# Designing a nanobody against RsfS

The target is ribosomal silencing factor RsfS: MTEMNKNSSQPVQNDTSAGKDKVRSTELARLAISALEDKKAEDVRVIDIEEVSVLADYFIIATGNNRTQVQAMADEVEMRLGKAGAAPRQIEGYQAANWILLDFGDVIIHLFDAQNRLFYDLERIWKDGTQIDPDAL

The starting nanobody, numbered sequentially along its chain: QVQLVESGGGLVQPGGSLRLSCAASGSTSGIVAMGWYRQAPGEQRESVASMNNRGDTLYADSVKGRFTISRDNAKNTVALQMNSLKPEDTAVYYCHAEVVNYHIRKIYWGQGTQVTVSS

In silico complex, binder last:
Amino acid sequence: MTEMNKNSSQPVQNDTSAGKDKVRSTELARLAISALEDKKAEDVRVIDIEEVSVLADYFIIATGNNRTQVQAMADEVEMRLGKAGAAPRQIEGYQAANWILLDFGDVIIHLFDAQNRLFYDLERIWKDGTQIDPDAL
Amino acid sequence: QVQLVESGGGLVQPGGSLRLSCAASGSTSGIVAMGWYRQAPGEQRESVASMNNRGDTLYADSVKGRFTISRDNAKNTVALQMNSLKPEDTAVYYCHAEVVNYHIRKIYWGQGTQVTVSS
């Protein structure tokens, strides 16, 4: 059943849906981290970007040693999040696999080979976000 | 919203040199890196050389010491000086520009320019 967009002009002042969205995005982030660890990803970083972006909650960055591993990391993340009901909005860079973007909306995942991880240094660009210990998420 | 125009390809003998050039226009303020990929027939497109806004470079192992990337950030142009060319360098060379915007990455590609190295 498809609902039409309601014509409401009022912003939600006490928006508890942000809490629901955060619970869901945290669940997806945990699944992504687990998938990456099972594929032996290195240097996994999790950044809470909710305070610096209205478009997403989590930014996850990880490193693979070669193109095949980076692609396998992406495949595993997509498979596990898919089983949890989340399809990616887009996947960029999969073929070259020096930098793959997986966009799940509130969870954004960047997978690099080691050279490109250092070259792009995305943590520096997003250093205003809150670093989260992947093991504590 | 980023347009890339390449030039400089052609036919050259092994050991020769070519210089490729690429200019970016349009919405260029978000460009974080520019560079070159190549694709030989039947192969996947592969990175050749890239430079970020800080001047750091990446080169494919197969071209290190032979190719030199340079950028003019004021003009949003990138060039690839290719020396000591080998038959395995034969490919279509694509300029690329990468734009990062919050959580979004976009890669823009030029039309490609053919480089052929044959005796």

All structures and binding outcomes here are computed predictions rather than laboratory measurements.

1. A33→K is predicted to diminish binding. The binder's A33, in CDR1, rests against the target's F119 and Y120, and with lysine there the complex cannot be modelled reliably. A long, charged side chain probably fits poorly where a methyl group meets aromatic rings. The starting sequence remains the working design.

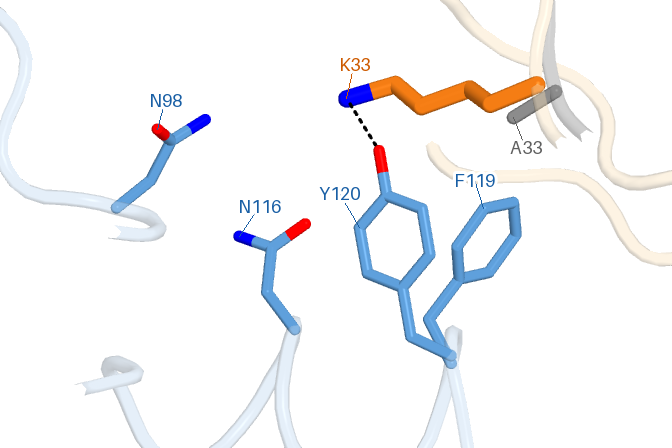
A33→K beside target F119 and Y120, with the old side chain gray, the new one orange and target residues blue. Throughout, dashed lines are the polar contacts of just the one model drawn; only those that persist from model to model count as bonds in the text.

2. With I107→Q, predicted binding is stronger. This CDR3 isoleucine has no lasting contact with the target, whereas glutamine lies against target E92 and hydrogen-bonds to it. An amide can donate a hydrogen bond and a hydrocarbon cannot, which plausibly explains the gain. The binder's R105 also reaches E92, although its E98 loses a hydrogen bond to target Y120. Q107 joins the working design.

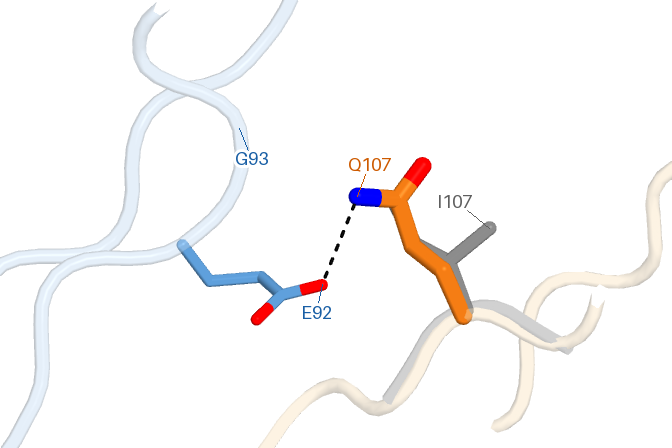
I107→Q with target E92 and G93.

3. V100→F is predicted to boost binding. Valine at this CDR3 position only grazes target W99, while phenylalanine settles against the target's W99, L101, H110 and L122. The larger ring appears to fill a mostly hydrophobic hollow that valine leaves open. Neighboring contacts rearrange, with the binder's Y102 replacing its H103 against target W126. F100 is carried forward.

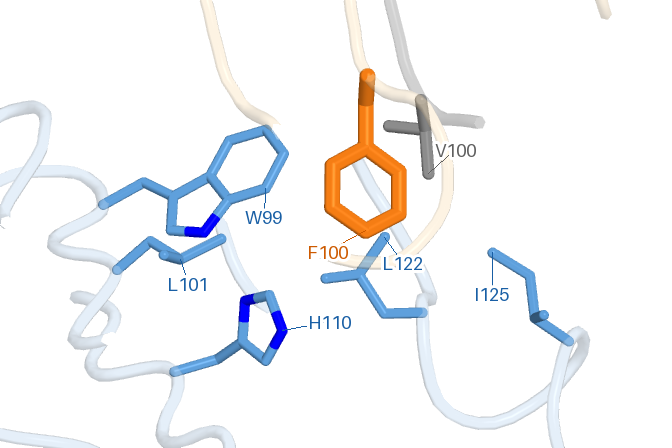
V100→F among target W99, L101, H110, L122 and I125.

4. A33→D + L58→D + R105→G makes predicted binding much weaker, and no dependable binding arrangement emerges. In the working design, A33 meets target F119 and Y120, L58 in CDR2 meets target Q115 and F119, and R105 in CDR3 lies along target E92, W99 and L101. The mutations bring negative charges toward an aromatic patch and remove a long side chain. Any of them could be responsible, and none is kept.

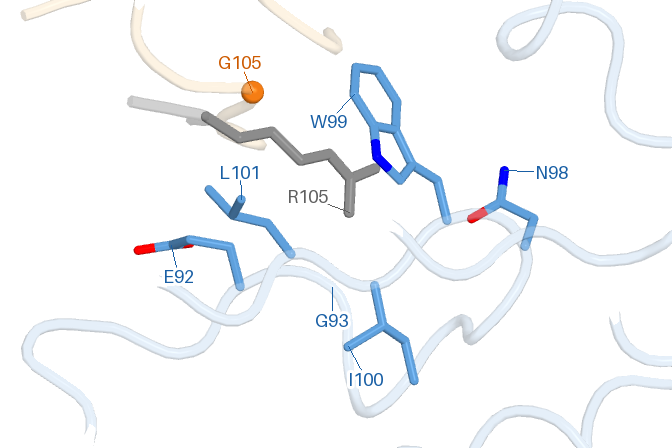
R105→G near target E92, W99 and L101.

5. R105→K leaves predicted binding about the same. Lysine retains arginine's contacts with target E92, W99 and L101 but lacks its hydrogen bond to the W99 backbone. That bond thus seems dispensable when a long, positively charged side chain remains. The working design keeps R105.

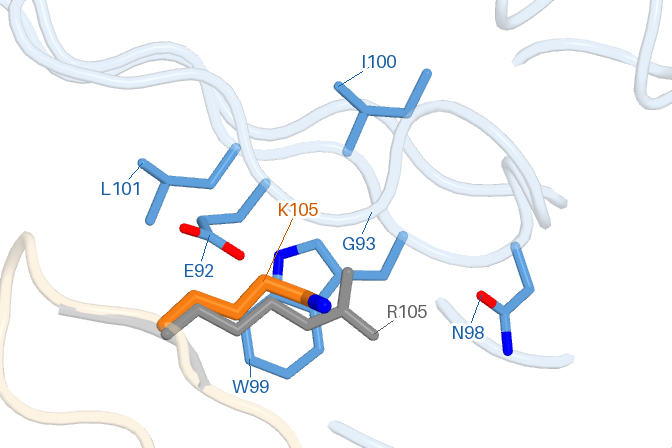
R105→K alongside target E92, W99 and L101.

6. For H103→F, predicted binding is essentially unchanged. The binder's histidine, in CDR3, touches target D103 and I108; phenylalanine instead meets the target's I49, S53, L55, A56, I108 and W126. Meanwhile, the binder's Y102 loses contact with target L55, so the new hydrophobic contacts may partly be an exchange between neighbors. A wider footprint need not mean an improvement, and H103 stays.

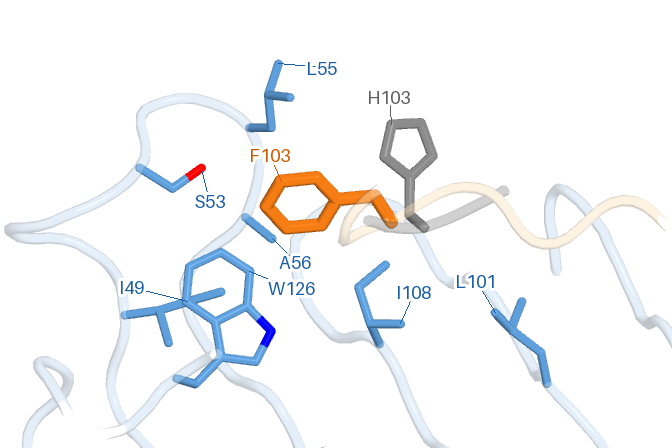
H103→F with target I49, S53, L55, A56, I108 and W126.

7. A33→I is predicted to diminish binding sharply. Alanine's fit against target F119 and Y120 gives way to a complex too uncertain to interpret. Isoleucine is hydrophobic, so charge alone cannot explain the trouble at this position. Together with the lysine result, this suggests there is little room beyond a methyl group. A33 is retained.

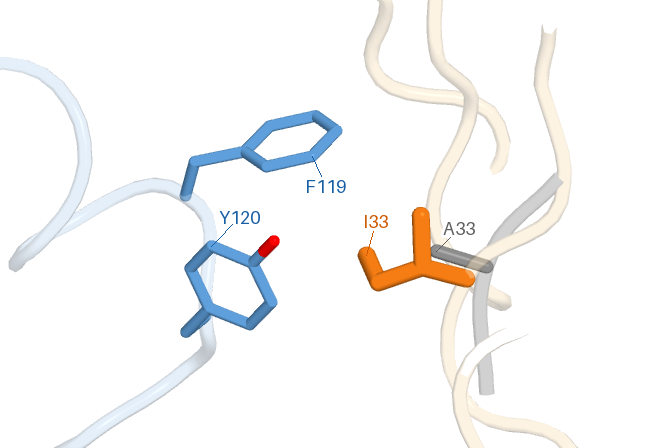
A33→I facing target F119 and Y120.

8. With T57→R + L58→I + E98→K, predicted binding is far weaker, and the nanobody cannot be placed with confidence. Beforehand, T57 in CDR2 only brushes target F119, L58 contacts target Q115 and F119, and E98 in CDR3 sits against target W99 and Y120. Reversing the charge at binder position 98 is a plausible cause, but the added arginine or the differently branched isoleucine could also contribute. The working design is unchanged.

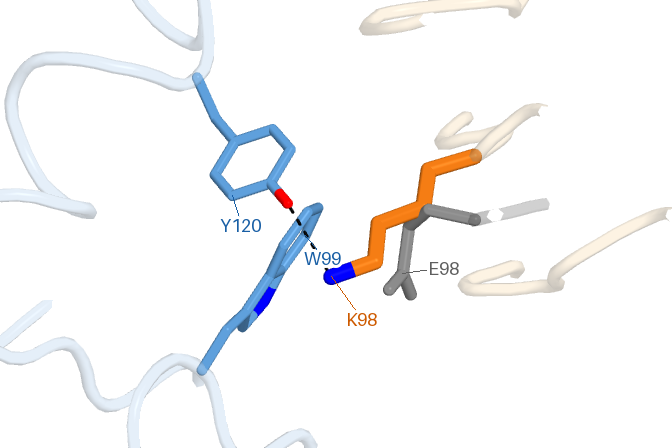
E98→K next to target W99 and Y120.

9. L58→Y weakens predicted binding. Leucine touches both Q115 and F119 of the target, whereas tyrosine keeps only Q115. The rigid, larger ring apparently cannot sit against F119 as leucine does, so adding an aromatic residue near an aromatic patch is no guarantee of contact. L58 stays.

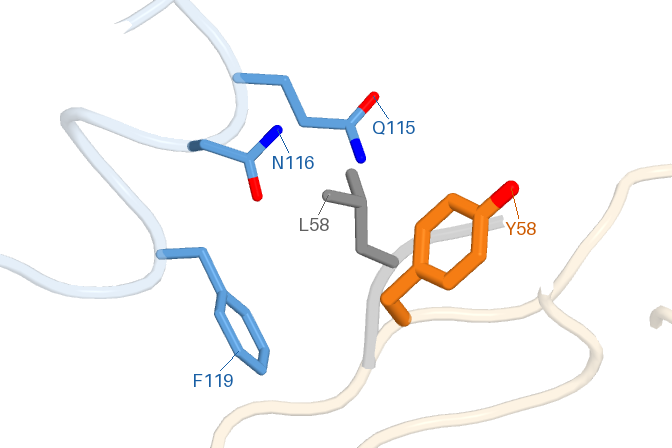
L58→Y near target Q115, N116 and F119.

10. S50→E has little effect on predicted binding. Both serine and glutamate at this CDR2 position touch target F119, and the carboxylate gains no hydrogen-bond partner on the target. The site seems to tolerate a longer, charged side chain without rewarding it. The working design keeps serine.

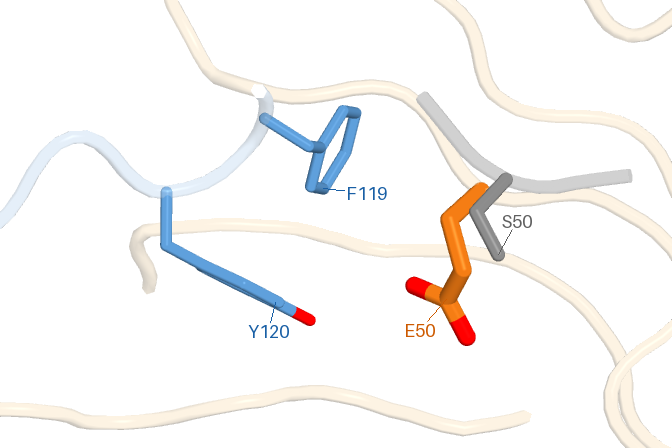
S50→E with target F119 and Y120.

11. Predicted binding is much weaker with A33→P. Alanine contacts target F119 and Y120, but the proline design yields no trustworthy model of the complex. Proline is compact, yet its ring adds bulk, restricts the backbone and removes an amide hydrogen. The position probably needs both a small side chain and an undisturbed backbone, and alanine is kept.

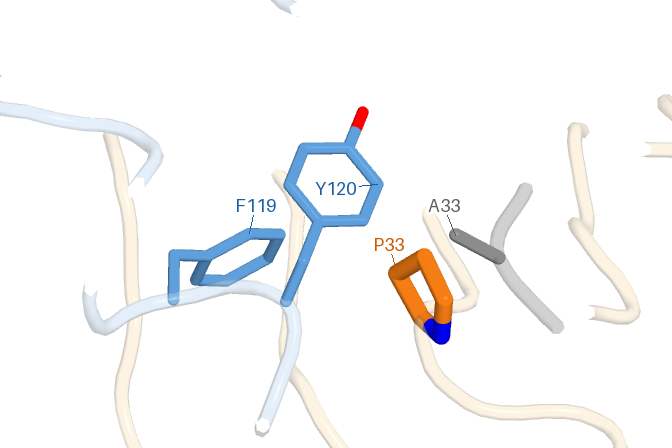
A33→P beside target F119 and Y120.

12. I104→T is predicted to boost binding. Isoleucine at this CDR3 position makes only glancing contact with target Q90, and threonine just as lightly touches target Q90 and L101. The binder's Y102 also gains contact with target I125. These small differences do not clearly explain the result, although a polar residue may suit a position with so little contact. T104 enters the working design.

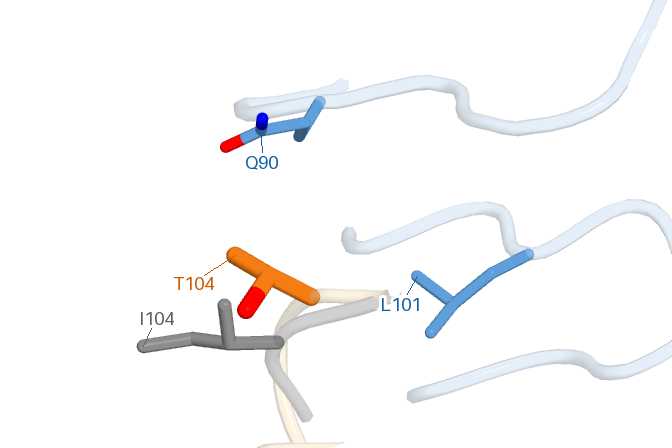
I104→T near target Q90 and L101.

13. D56→W + T57→I + F100→A leads to far weaker predicted binding. In CDR2, aspartate and threonine each skim target F119; the new tryptophan lies against target L118 and F119, while the isoleucine makes no consistent contact. In CDR3, alanine keeps target W99 but gives up phenylalanine's contacts with target L101, H110, L122 and I125. The binder's H103 also loses hydrogen bonds to target D103 and the L55 backbone. Emptying the hollow is a likely cause, though this design does not isolate it. All three mutations are dropped.

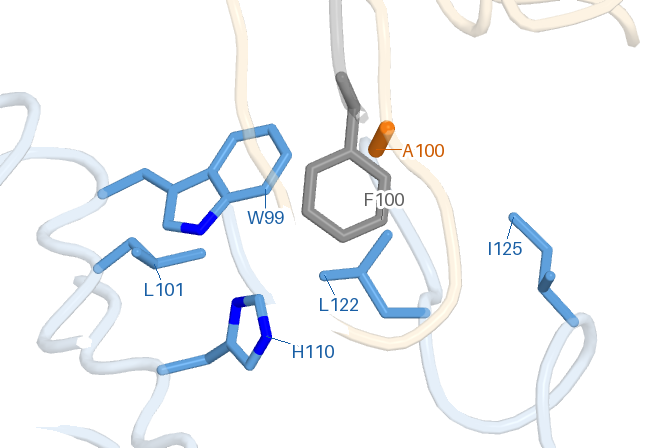
F100→A among target W99, L101, H110, L122 and I125.

14. F100→V, a return to the starting residue, is predicted to diminish binding. Valine touches only target W99, leaving target L101, H110, L122 and I125 without the ring. New contacts elsewhere, including a hydrogen bond from the binder's R54 to the backbone of target L118, do not compensate. This single mutation supports the inference that side-chain size matters here, and F100 remains.

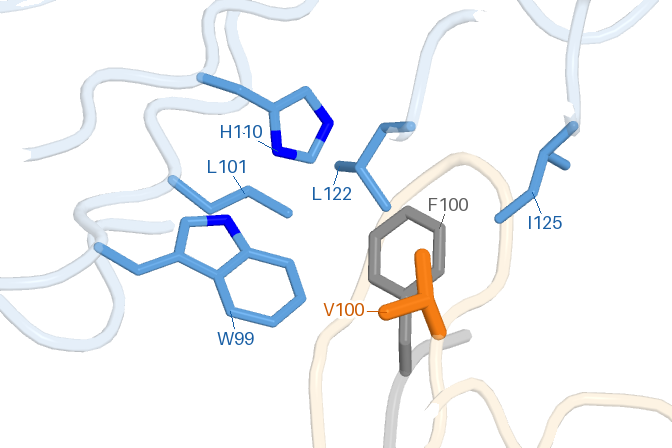
F100→V with target W99, L101, H110, L122 and I125.

15. D56→A + Y102→H + R105→E greatly weakens predicted binding, leaving the placement of the nanobody uncertain. In the working design, D56 lightly touches target F119, Y102 contacts target L55, I125 and W126, and R105 runs past target E92, W99 and L101. Glutamate at binder position 105 would face the like charge of target E92, and repulsion is a reasonable but unproven explanation. None of the mutations is adopted.

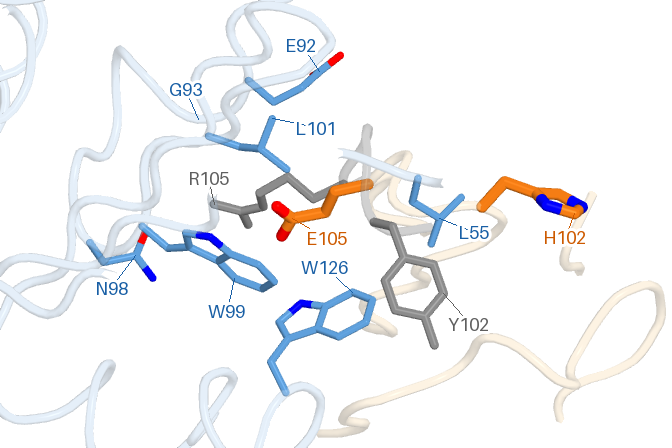
R105→E and Y102→H laid onto the earlier design's pose, with target L55, E92, W99, L101 and W126.

16. With E98→D + Y102→D + H103→F, predicted binding is stronger. The nanobody sits somewhat differently on the target. Its D98 keeps glutamate's contacts with target W99 and Y120 and adds a hydrogen bond to Y120. D102 gives up tyrosine's contacts with target L55, I125 and W126 and only grazes target I108. F103 loses histidine's hydrogen bonds to target L55 and D103, but nestles against target I49, V52, S53, F59 and W126, with a backbone hydrogen bond to target H110. In the framework, Y37 now hydrogen-bonds to target N98, and Q44 to target R67 and Q95. H103→F alone made little difference earlier, so removing the neighboring tyrosine may give the ring room, but no mutation can be credited separately. All three are kept.

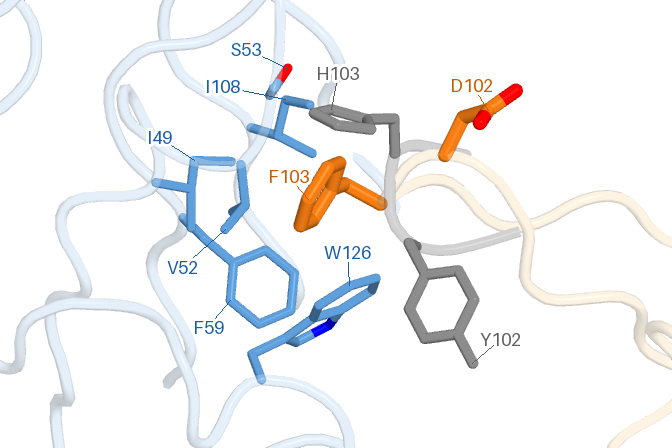
H103→F and Y102→D, with the old binder laid onto the new pose, near target I49, V52, S53, F59, I108 and W126.

The best design overall carries E98→D + V100→F + Y102→D + H103→F + I104→T + I107→Q, all in CDR3. Its interface is modelled with confidence, and its predicted binding is far stronger than that of the starting nanobody.

Its sequence is: QVQLVESGGGLVQPGGSLRLSCAASGSTSGIVAMGWYRQAPGEQRESVASMNNRGDTLYADSVKGRFTISRDNAKNTVALQMNSLKPEDTAVYYCHADVFNDFTRKQYWGQGTQVTVSS

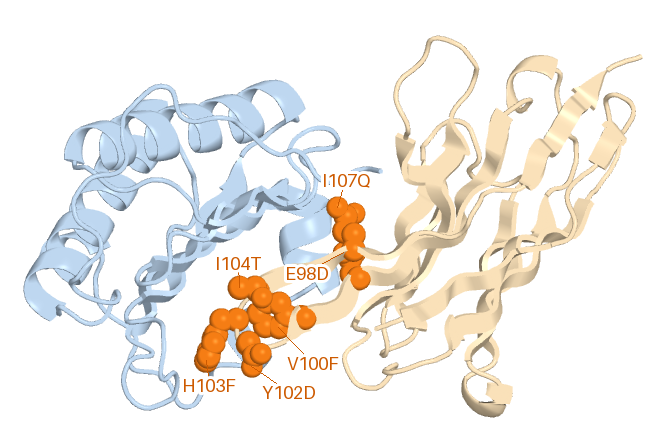
The final complex, with the target pale blue, the binder pale orange and side chains that differ from the start as orange spheres.

Against RsfS, the predictions favor aromatic CDR3 side chains on the target's hydrophobic surface. The clearest case is the binder's F100, which in the final model meets target F59, W99, H110, L122, I125 and W126. The binder's F103 covers the adjoining patch around target I49 and V52, but is favored only in the design that also has D98 and D102.

Around target F119 and Y120, the predictions favor a close fit: alanine at binder position 33 and leucine at 58, with the binder's N52 and D98 supplying hydrogen bonds. Near target E92, they favor glutamine at binder position 107 and a long, positive side chain at 105, either arginine or lysine. Threonine is preferred to isoleucine at 104, while position 50 accepts serine or glutamate.

The predictions argue against a larger residue or proline at binder position 33, tyrosine at 58 and a smaller side chain at 100. Charge reversals at binder positions 98 and 105 also look risky, although they appear only alongside other mutations.